Substitutions in a nanobody against a DUF4926 domain-containing protein

Target, the DUF4926 domain-containing protein from Chroococcales: MNKPELFDVIELLTDIPEFSLRKGEQGAIIDNYEDGVCSIEFTNKKGETTANCSIPQDKFTVVWSSKTEQWLTPIVPR

Starting nanobody, numbered sequentially rather than by an antibody scheme: QVQLVESGGGVVQPGRSLRLSCAASGFTDGFNIMGWYRQAPGKQRELVAYITSGSGAIRYADSVKGRFTISRDNSKNTMYLQMNSLKPEDTAVYYCARFDYGDYEFRYWGQGTQVTVSS

Backbone model:
Amino acid sequence: MNKPELFDVIELLTDIPEFSLRKGEQGAIIDNYEDGVCSIEFTNKKGETTANCSIPQDKFTVVWSSKTEQWLTPIVPR
Amino acid sequence: QVQLVESGGGVVQPGRSLRLSCAASGFTDGFNIMGWYRQAPGKQRELVAYITSGSGAIRYADSVKGRFTISRDNSKNTMYLQMNSLKPEDTAVYYCARFDYGDYEFRYWGQGTQVTVSS
Repeated sequence: MNKPELFDVIELLTDIPEFSLRKGEQGAIIDNYEDGVCSIEFTNKKGETTANCSIPQDKFTVVWSSKTEQWLTPIVPR
Repeated sequence: QVQLVESGGGVVQPGRSLRLSCAASGFTDGFNIMGWYRQAPGKQRELVAYITSGSGAIRYADSVKGRFTISRDNSKNTMYLQMNSLKPEDTAVYYCARFDYGDYEFRYWGQGTQVTVSS
């Protein structure tokens, strides 16, 4: 169980067309709001911001925990 | 190798100011978030402020908002914390931290610098 924490890496579960974001894109949580919404910063490979937007928790999953510094993706997905 | 070195701590009277510096070296380019944490004796380490490398977004803990200012100078690979209107409850060891999101996500810590606010 991993609720989103500040600085976690997340992966989108759906496209976000208004920001040209696609399912599977990863970003870092840079703010964590009380209502289950997080501000997430997405960057290109150069580290330049491509999007910085508020996304509800049901639209993403945590894939790297900043608290434990471990990847959280399924161990044996088939 | 990678290194974070804090400086600027000291002993000051309440109401005075200090400026902390954190010099980063050895890190590759990429998205990162740098911040300041502090730990008072007998307490848990707490996040004070942070700034992102991409958008430059800045956030502060409520306890320091309006008194502390975080900044970074990318040309010097150095982050700063300007601490104004210091209070005894700001007494702690202050740690520089960096979350590096390049090829491998890691959190790095400096050695810490002591800030003591007392009359």

All structures and binding changes described here were predicted by a computational model, and none was measured.

Step 1 made the substitution I33L in the nanobody's CDR1, which was predicted to diminish binding greatly. Ile33 had rested against Phe7 on a target strand, and with leucine the model could not place the nanobody reliably. The two side chains share size and hydrophobicity, so the position of the branch may have mattered.

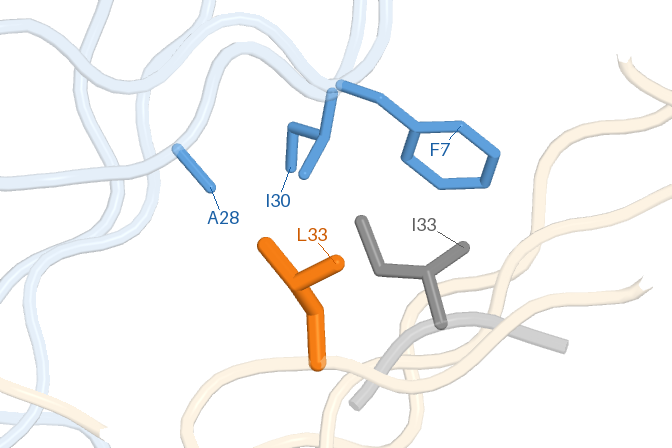
I33L beside target Phe7, Ala28 and Ile30, with the old side chain in gray, the new one in orange and target residues in blue. Each close-up shows one of several predicted models, with close polar atoms joined by dashes; only those that persist from model to model count as bonds in the text.

In step 2, F99D in CDR3 scored far below the parent sequence, which was still the starting design. Phe99 had lain against target Phe7 and Ser66, whereas the aspartate variant gave no dependable complex. A short, charged side chain would probably pay to shed water beside an aromatic ring and gain little in return.

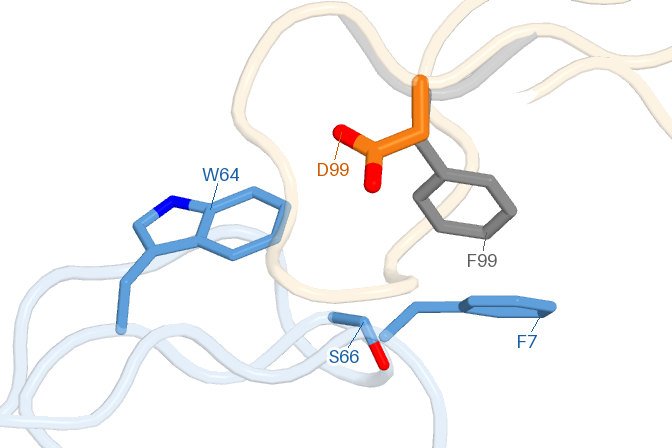
F99D overlaid on the parent pose, with target Phe7, Trp64 and Ser66.

Step 3 introduced R59I in CDR2, and predicted binding was sharply reduced. Arg59 had leaned on target Asp31 and formed a salt bridge with it. The variant's placement was uncertain, but isoleucine has neither the charge nor the reach of arginine, making loss of that pairing a likely cause.

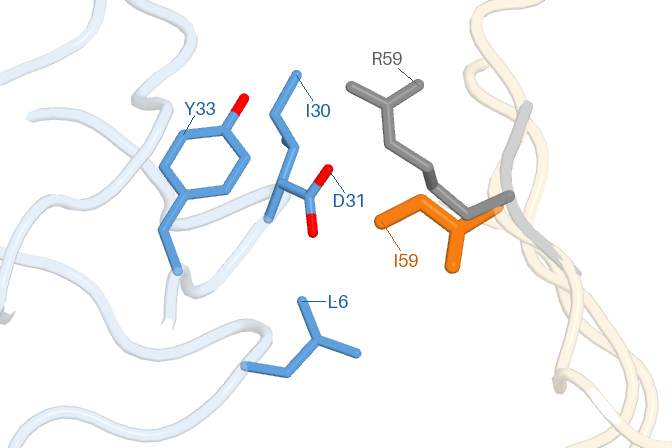
R59I overlaid on the parent pose, with target Leu6, Ile30, Asp31 and Tyr33.

With Y101F in CDR3, the step 4 variant was predicted to bind much more weakly. Tyr101 had hydrogen-bonded to the backbone of target Phe7 while covering target Val9 and Ala28. Phenylalanine lacks only the hydroxyl, yet no reliable arrangement emerged, suggesting that the hydrogen bond helped anchor the loop.

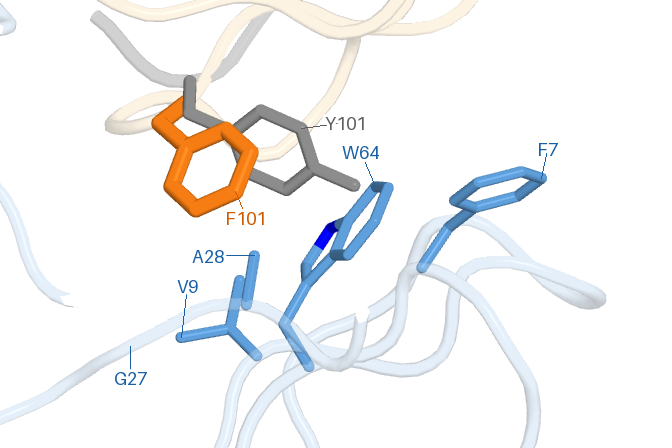
Y101F superimposed on the parent pose, near target Phe7, Val9, Ala28 and Trp64.

Step 5 tried F99Y in CDR3, which scored below the parent sequence. Tyrosine kept the contact with target Phe7 but lost the one with target Ser66. The added hydroxyl may have been too polar or too bulky for this spot, although the penalty was smaller than with aspartate.

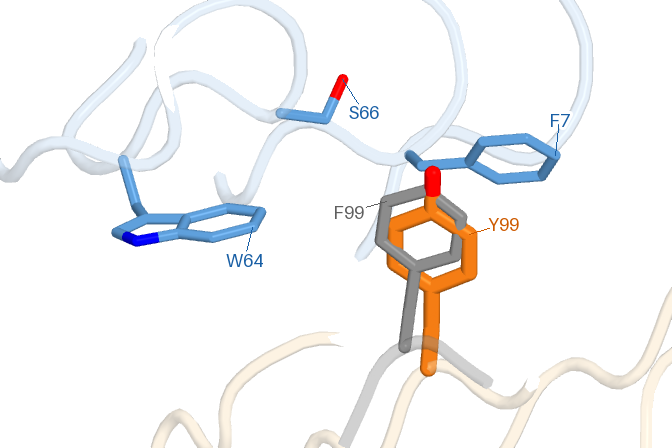
F99Y with target Phe7, Trp64 and Ser66.

At step 6, the CDR3 substitution F106Y was predicted to diminish binding severely. Phe106 had only grazed target Trp64 and Glu69, yet the tyrosine variant could not be positioned with confidence. Such marginal contacts did not explain so large an effect.

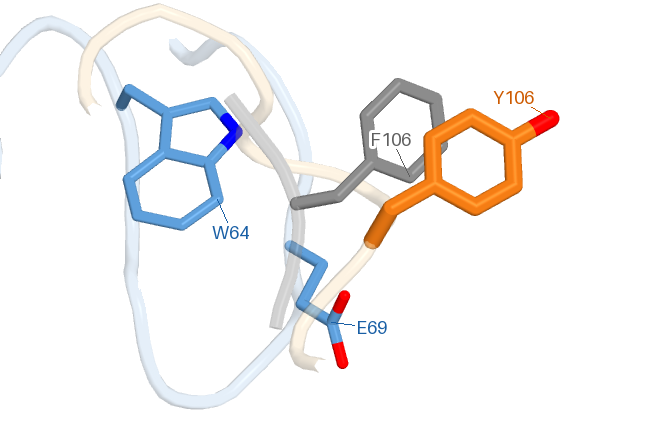
F106Y overlaid on the parent pose, with target Trp64 and Glu69.

Step 7, Y101P in CDR3, left predicted binding greatly reduced. The model found no trustworthy replacement for the complex in which Tyr101 had bonded to the target's Phe7 backbone and contacted its Val9 and Ala28. Proline removes both the aromatic ring and the hydroxyl, and its constrained backbone may also have bent the loop.

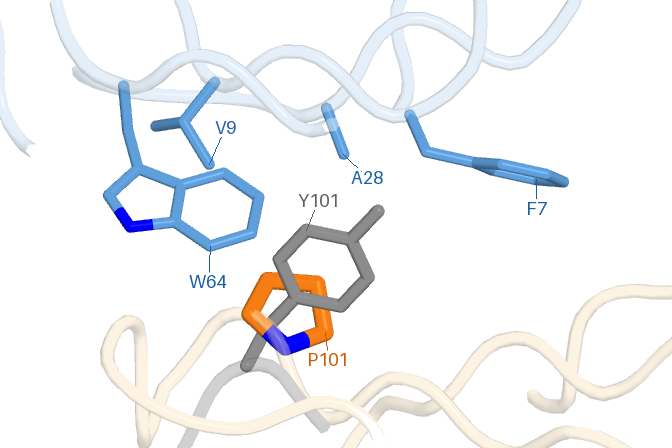
Y101P with target Phe7, Val9, Ala28 and Trp64.

In step 8, R59H in CDR2 scored far below the parent sequence. Where arginine had made a salt bridge with target Asp31, histidine hardly reached that residue. Histidine is shorter and mostly uncharged at neutral pH, so this result and R59I both pointed to a need for a long, positive side chain.

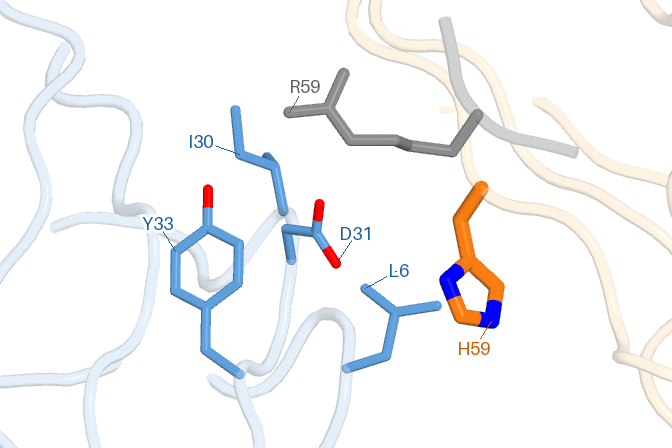
R59H with target Leu6, Ile30, Asp31 and Tyr33.

Step 9 made F106K in CDR3, and predicted binding was improved. Like phenylalanine before it, lysine only brushed target Trp64 and Glu69, so no new contact accounted for the gain. A flexible, positive side chain may have suited an interface edge near a glutamate, although no salt bridge was modelled. This variant became the parent sequence.

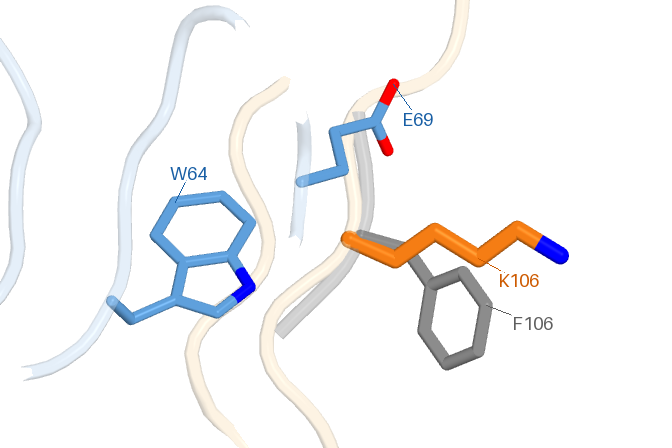
F106K with target Trp64 and Glu69.

Step 10 added G54A in CDR2, and the variant was predicted to bind far more weakly than the new parent sequence. Gly54 had made glancing contact with target Glu41, Gly47 and Thr49, and with alanine the binding mode became uncertain. There may have been no room for a methyl group, or the turn may have needed backbone angles that glycine adopts most easily.

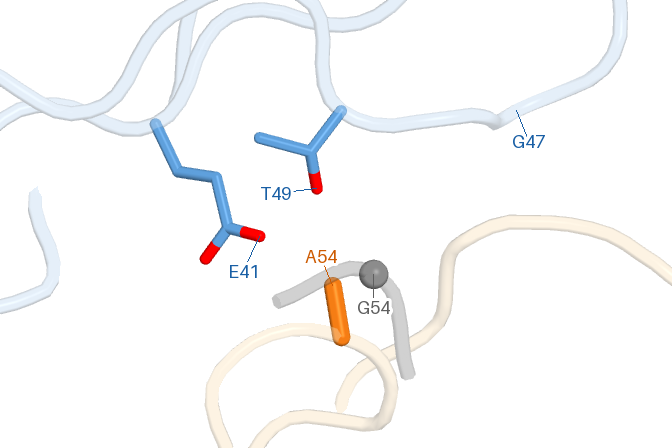
G54A with target Glu41, Gly47 and Thr49.

The substitution in step 11, R107H in CDR3, was predicted to diminish binding greatly. Arg107 had held target Glu69 through a backbone hydrogen bond and a salt bridge. Histidine kept the backbone bond, lay against Glu69 and made a hydrogen bond of its own, but the salt bridge disappeared, as did the contact between nanobody framework Leu47 and target Phe7. A neutral hydrogen bond was apparently a poor replacement for the charge pair.

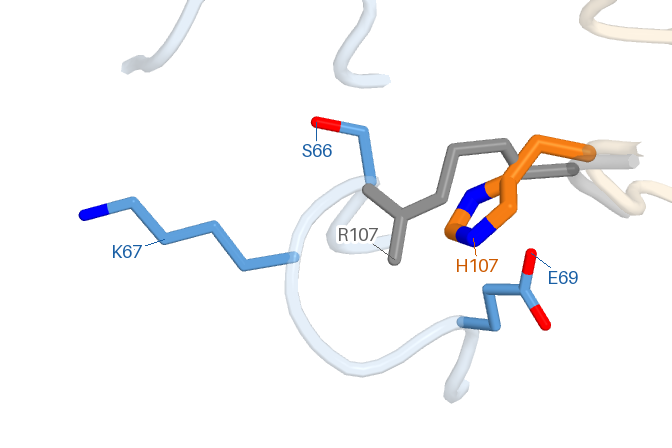
R107H with target Ser66, Lys67 and Glu69.

In step 12, G54R in CDR2 scored far below the parent sequence. Glycine's light contacts with target Glu41, Gly47 and Thr49 gave way to a complex too uncertain to interpret. Arginine might in principle have paired with Glu41, but it fared as poorly as alanine, which suggested that space or backbone shape mattered more here than charge.

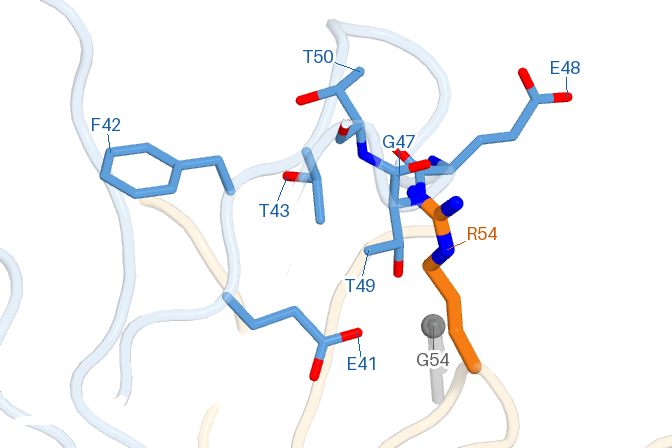
G54R superimposed on the parent pose, near target Glu41, Thr43, Gly47 and Thr49.

Step 13 introduced A57T in CDR2, which was predicted to boost binding. Ala57 had scarcely reached target Ile30 and Asn52, whereas threonine settled against Ile30. Its slightly larger, branched side chain probably filled a gap over that strand residue, which nanobody Tyr50 and Thr52 also contacted. A57T joined F106K in the parent sequence.

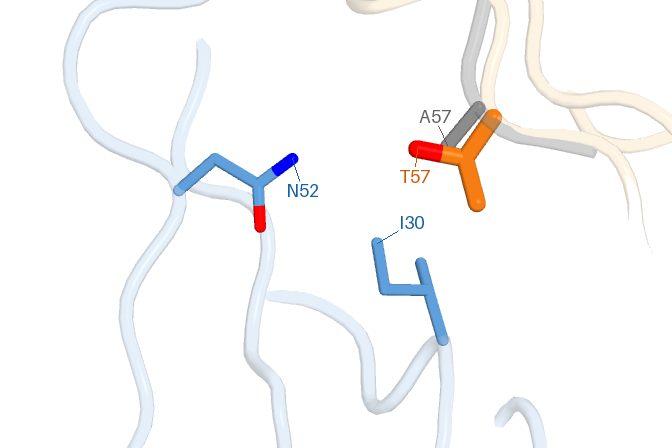
A57T with target Ile30 and Asn52.

With S55N in CDR2 at step 14, predicted binding was reduced. Ser55 had hydrogen-bonded to target Glu41 and Thr49 through its backbone, and to target Glu41 and Asn52 through its hydroxyl. Asparagine retained the backbone bonds and rested on Thr49 but lost the side-chain bonds. Its longer amide presumably could not match the geometry of the small hydroxyl.

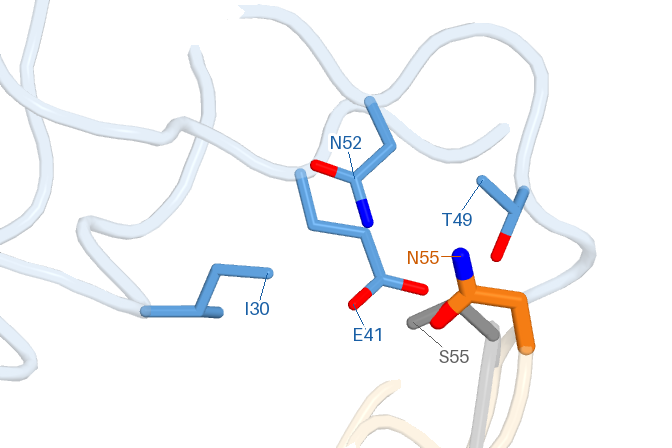
S55N with target Ile30, Glu41, Thr49 and Asn52.

Step 15 tested T57W in CDR2, and the variant was predicted to bind much more weakly. Tryptophan contacted target Ile30 as threonine had, but the nanobody shifted on the target, and its Phe31 gained a contact with target Ala28. The large indole seemed to fit only by displacing the binder, so the benefit of growing beyond alanine had a limit.

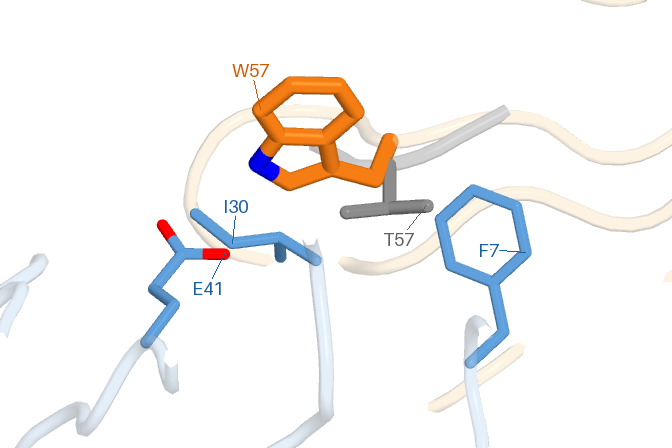
T57W with the parent nanobody overlaid on the variant's pose, near target Phe7, Ile30 and Glu41.

At step 16, Y50W in CDR2 scored far below the parent sequence. Tyr50 had nestled among target Leu6, Phe7 and Ile30 and hydrogen-bonded to the Ile30 backbone. Tryptophan yielded no convincing placement, plausibly because its wider ring crowded this patch and could not reproduce the hydroxyl's bond.

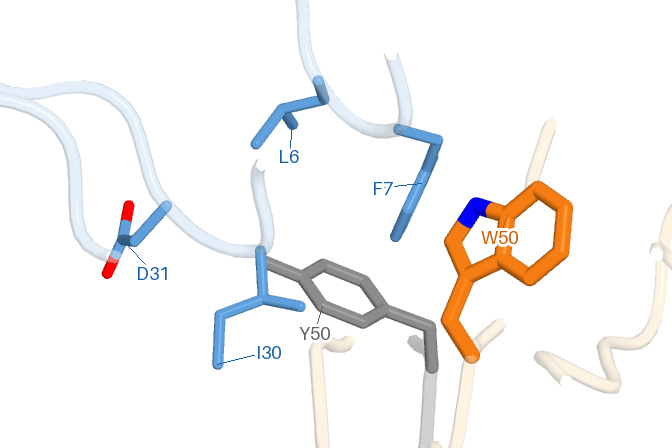
Y50W with target Leu6, Phe7, Ile30 and Asp31.

Step 17 made E105V in CDR3, and the variant was predicted to bind more tightly. Glu105 had lain against target Val9, Trp64 and Trp71, a largely nonpolar surface where it had no salt bridge. Valine kept the same partners, and nanobody Phe99 gained a contact with target Trp64. Covering this patch without burying a charge was the likely advantage. E105V was carried into the parent sequence.

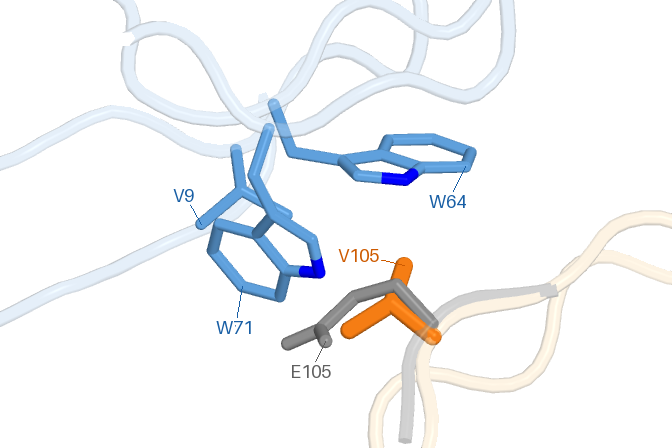
E105V with target Val9, Trp64 and Trp71.

In step 18, T52E in CDR2 was predicted to diminish binding. Thr52 had contacted target Ile30 and hydrogen-bonded to target Glu41. Glutamate preserved the Ile30 contact but lost the bond and brought its own negative charge close to Glu41, probably turning an attraction into a repulsion.

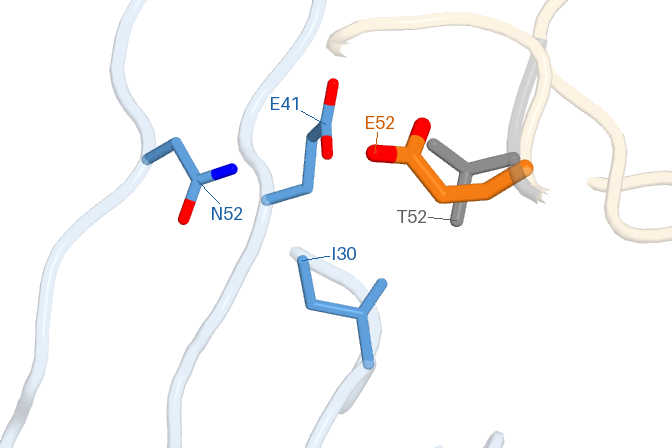
T52E with target Ile30, Glu41 and Asn52.

Step 19 tried F99I in CDR3, and predicted binding was essentially unchanged. Phe99 had contacted target Phe7 and Trp64, while isoleucine reached only Phe7. Nanobody Arg107 also lost its backbone hydrogen bond and close packing with target Glu69, and the contacts did not show why these losses cost so little. Set beside aspartate and tyrosine, both tried on the starting design, the result suggested that nonpolar character mattered more than aromaticity here. The parent sequence kept Phe99.

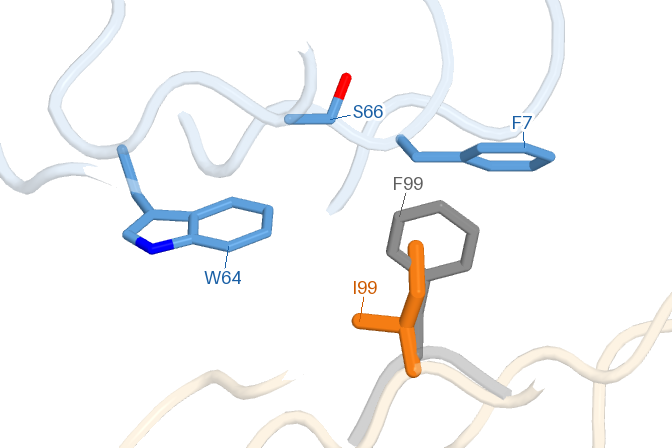
F99I with target Phe7, Trp64 and Ser66.

The best design in the series carried A57T, E105V and F106K. It scored far above the starting nanobody, and its interface was predicted with confidence.

Final sequence: QVQLVESGGGVVQPGRSLRLSCAASGFTDGFNIMGWYRQAPGKQRELVAYITSGSGTIRYADSVKGRFTISRDNSKNTMYLQMNSLKPEDTAVYYCARFDYGDYVKRYWGQGTQVTVSS

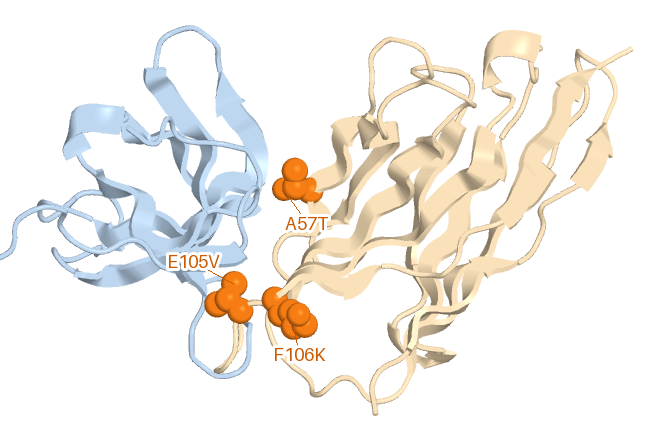
The whole final complex, with the target in pale blue, the nanobody in pale orange and the side chains changed by A57T, E105V and F106K as orange spheres.

Overall, the predictions favored a binder that covered the target's hydrophobic strand residues with closely fitting side chains. Target Phe7 was met by nanobody Ile33, Leu47, Tyr50 and a nonpolar residue at position 99, either phenylalanine or isoleucine. Over target Ile30, threonine at binder position 57 was preferred to alanine or tryptophan, and the patch of target Val9, Trp64 and Trp71 was better served by valine than glutamate at binder position 105. The nanobody's Tyr50 and Tyr101 each combined ring packing with a hydrogen bond to the target backbone.

Around that core, the model favored arginines at binder positions 59 and 107 to pair with target Asp31 and Glu69. Near target Glu41 it favored the small hydroxyl side chains of nanobody Thr52 and Ser55, with glycine at position 54. Nanobody Phe31 lay against target Glu41 and Thr43 but, like Leu47, was never varied. Lysine was preferred at the peripheral binder position 106, for reasons the contacts left open.

On the binder, the predictions argued against negative charge beside the target's Glu41 or its nonpolar patches, against replacing either arginine or Gly54, and against tryptophan at positions 50 and 57. They also gave reason for caution with conservative substitutions, since I33L, Y101F and F106Y each brought a large loss in predicted binding.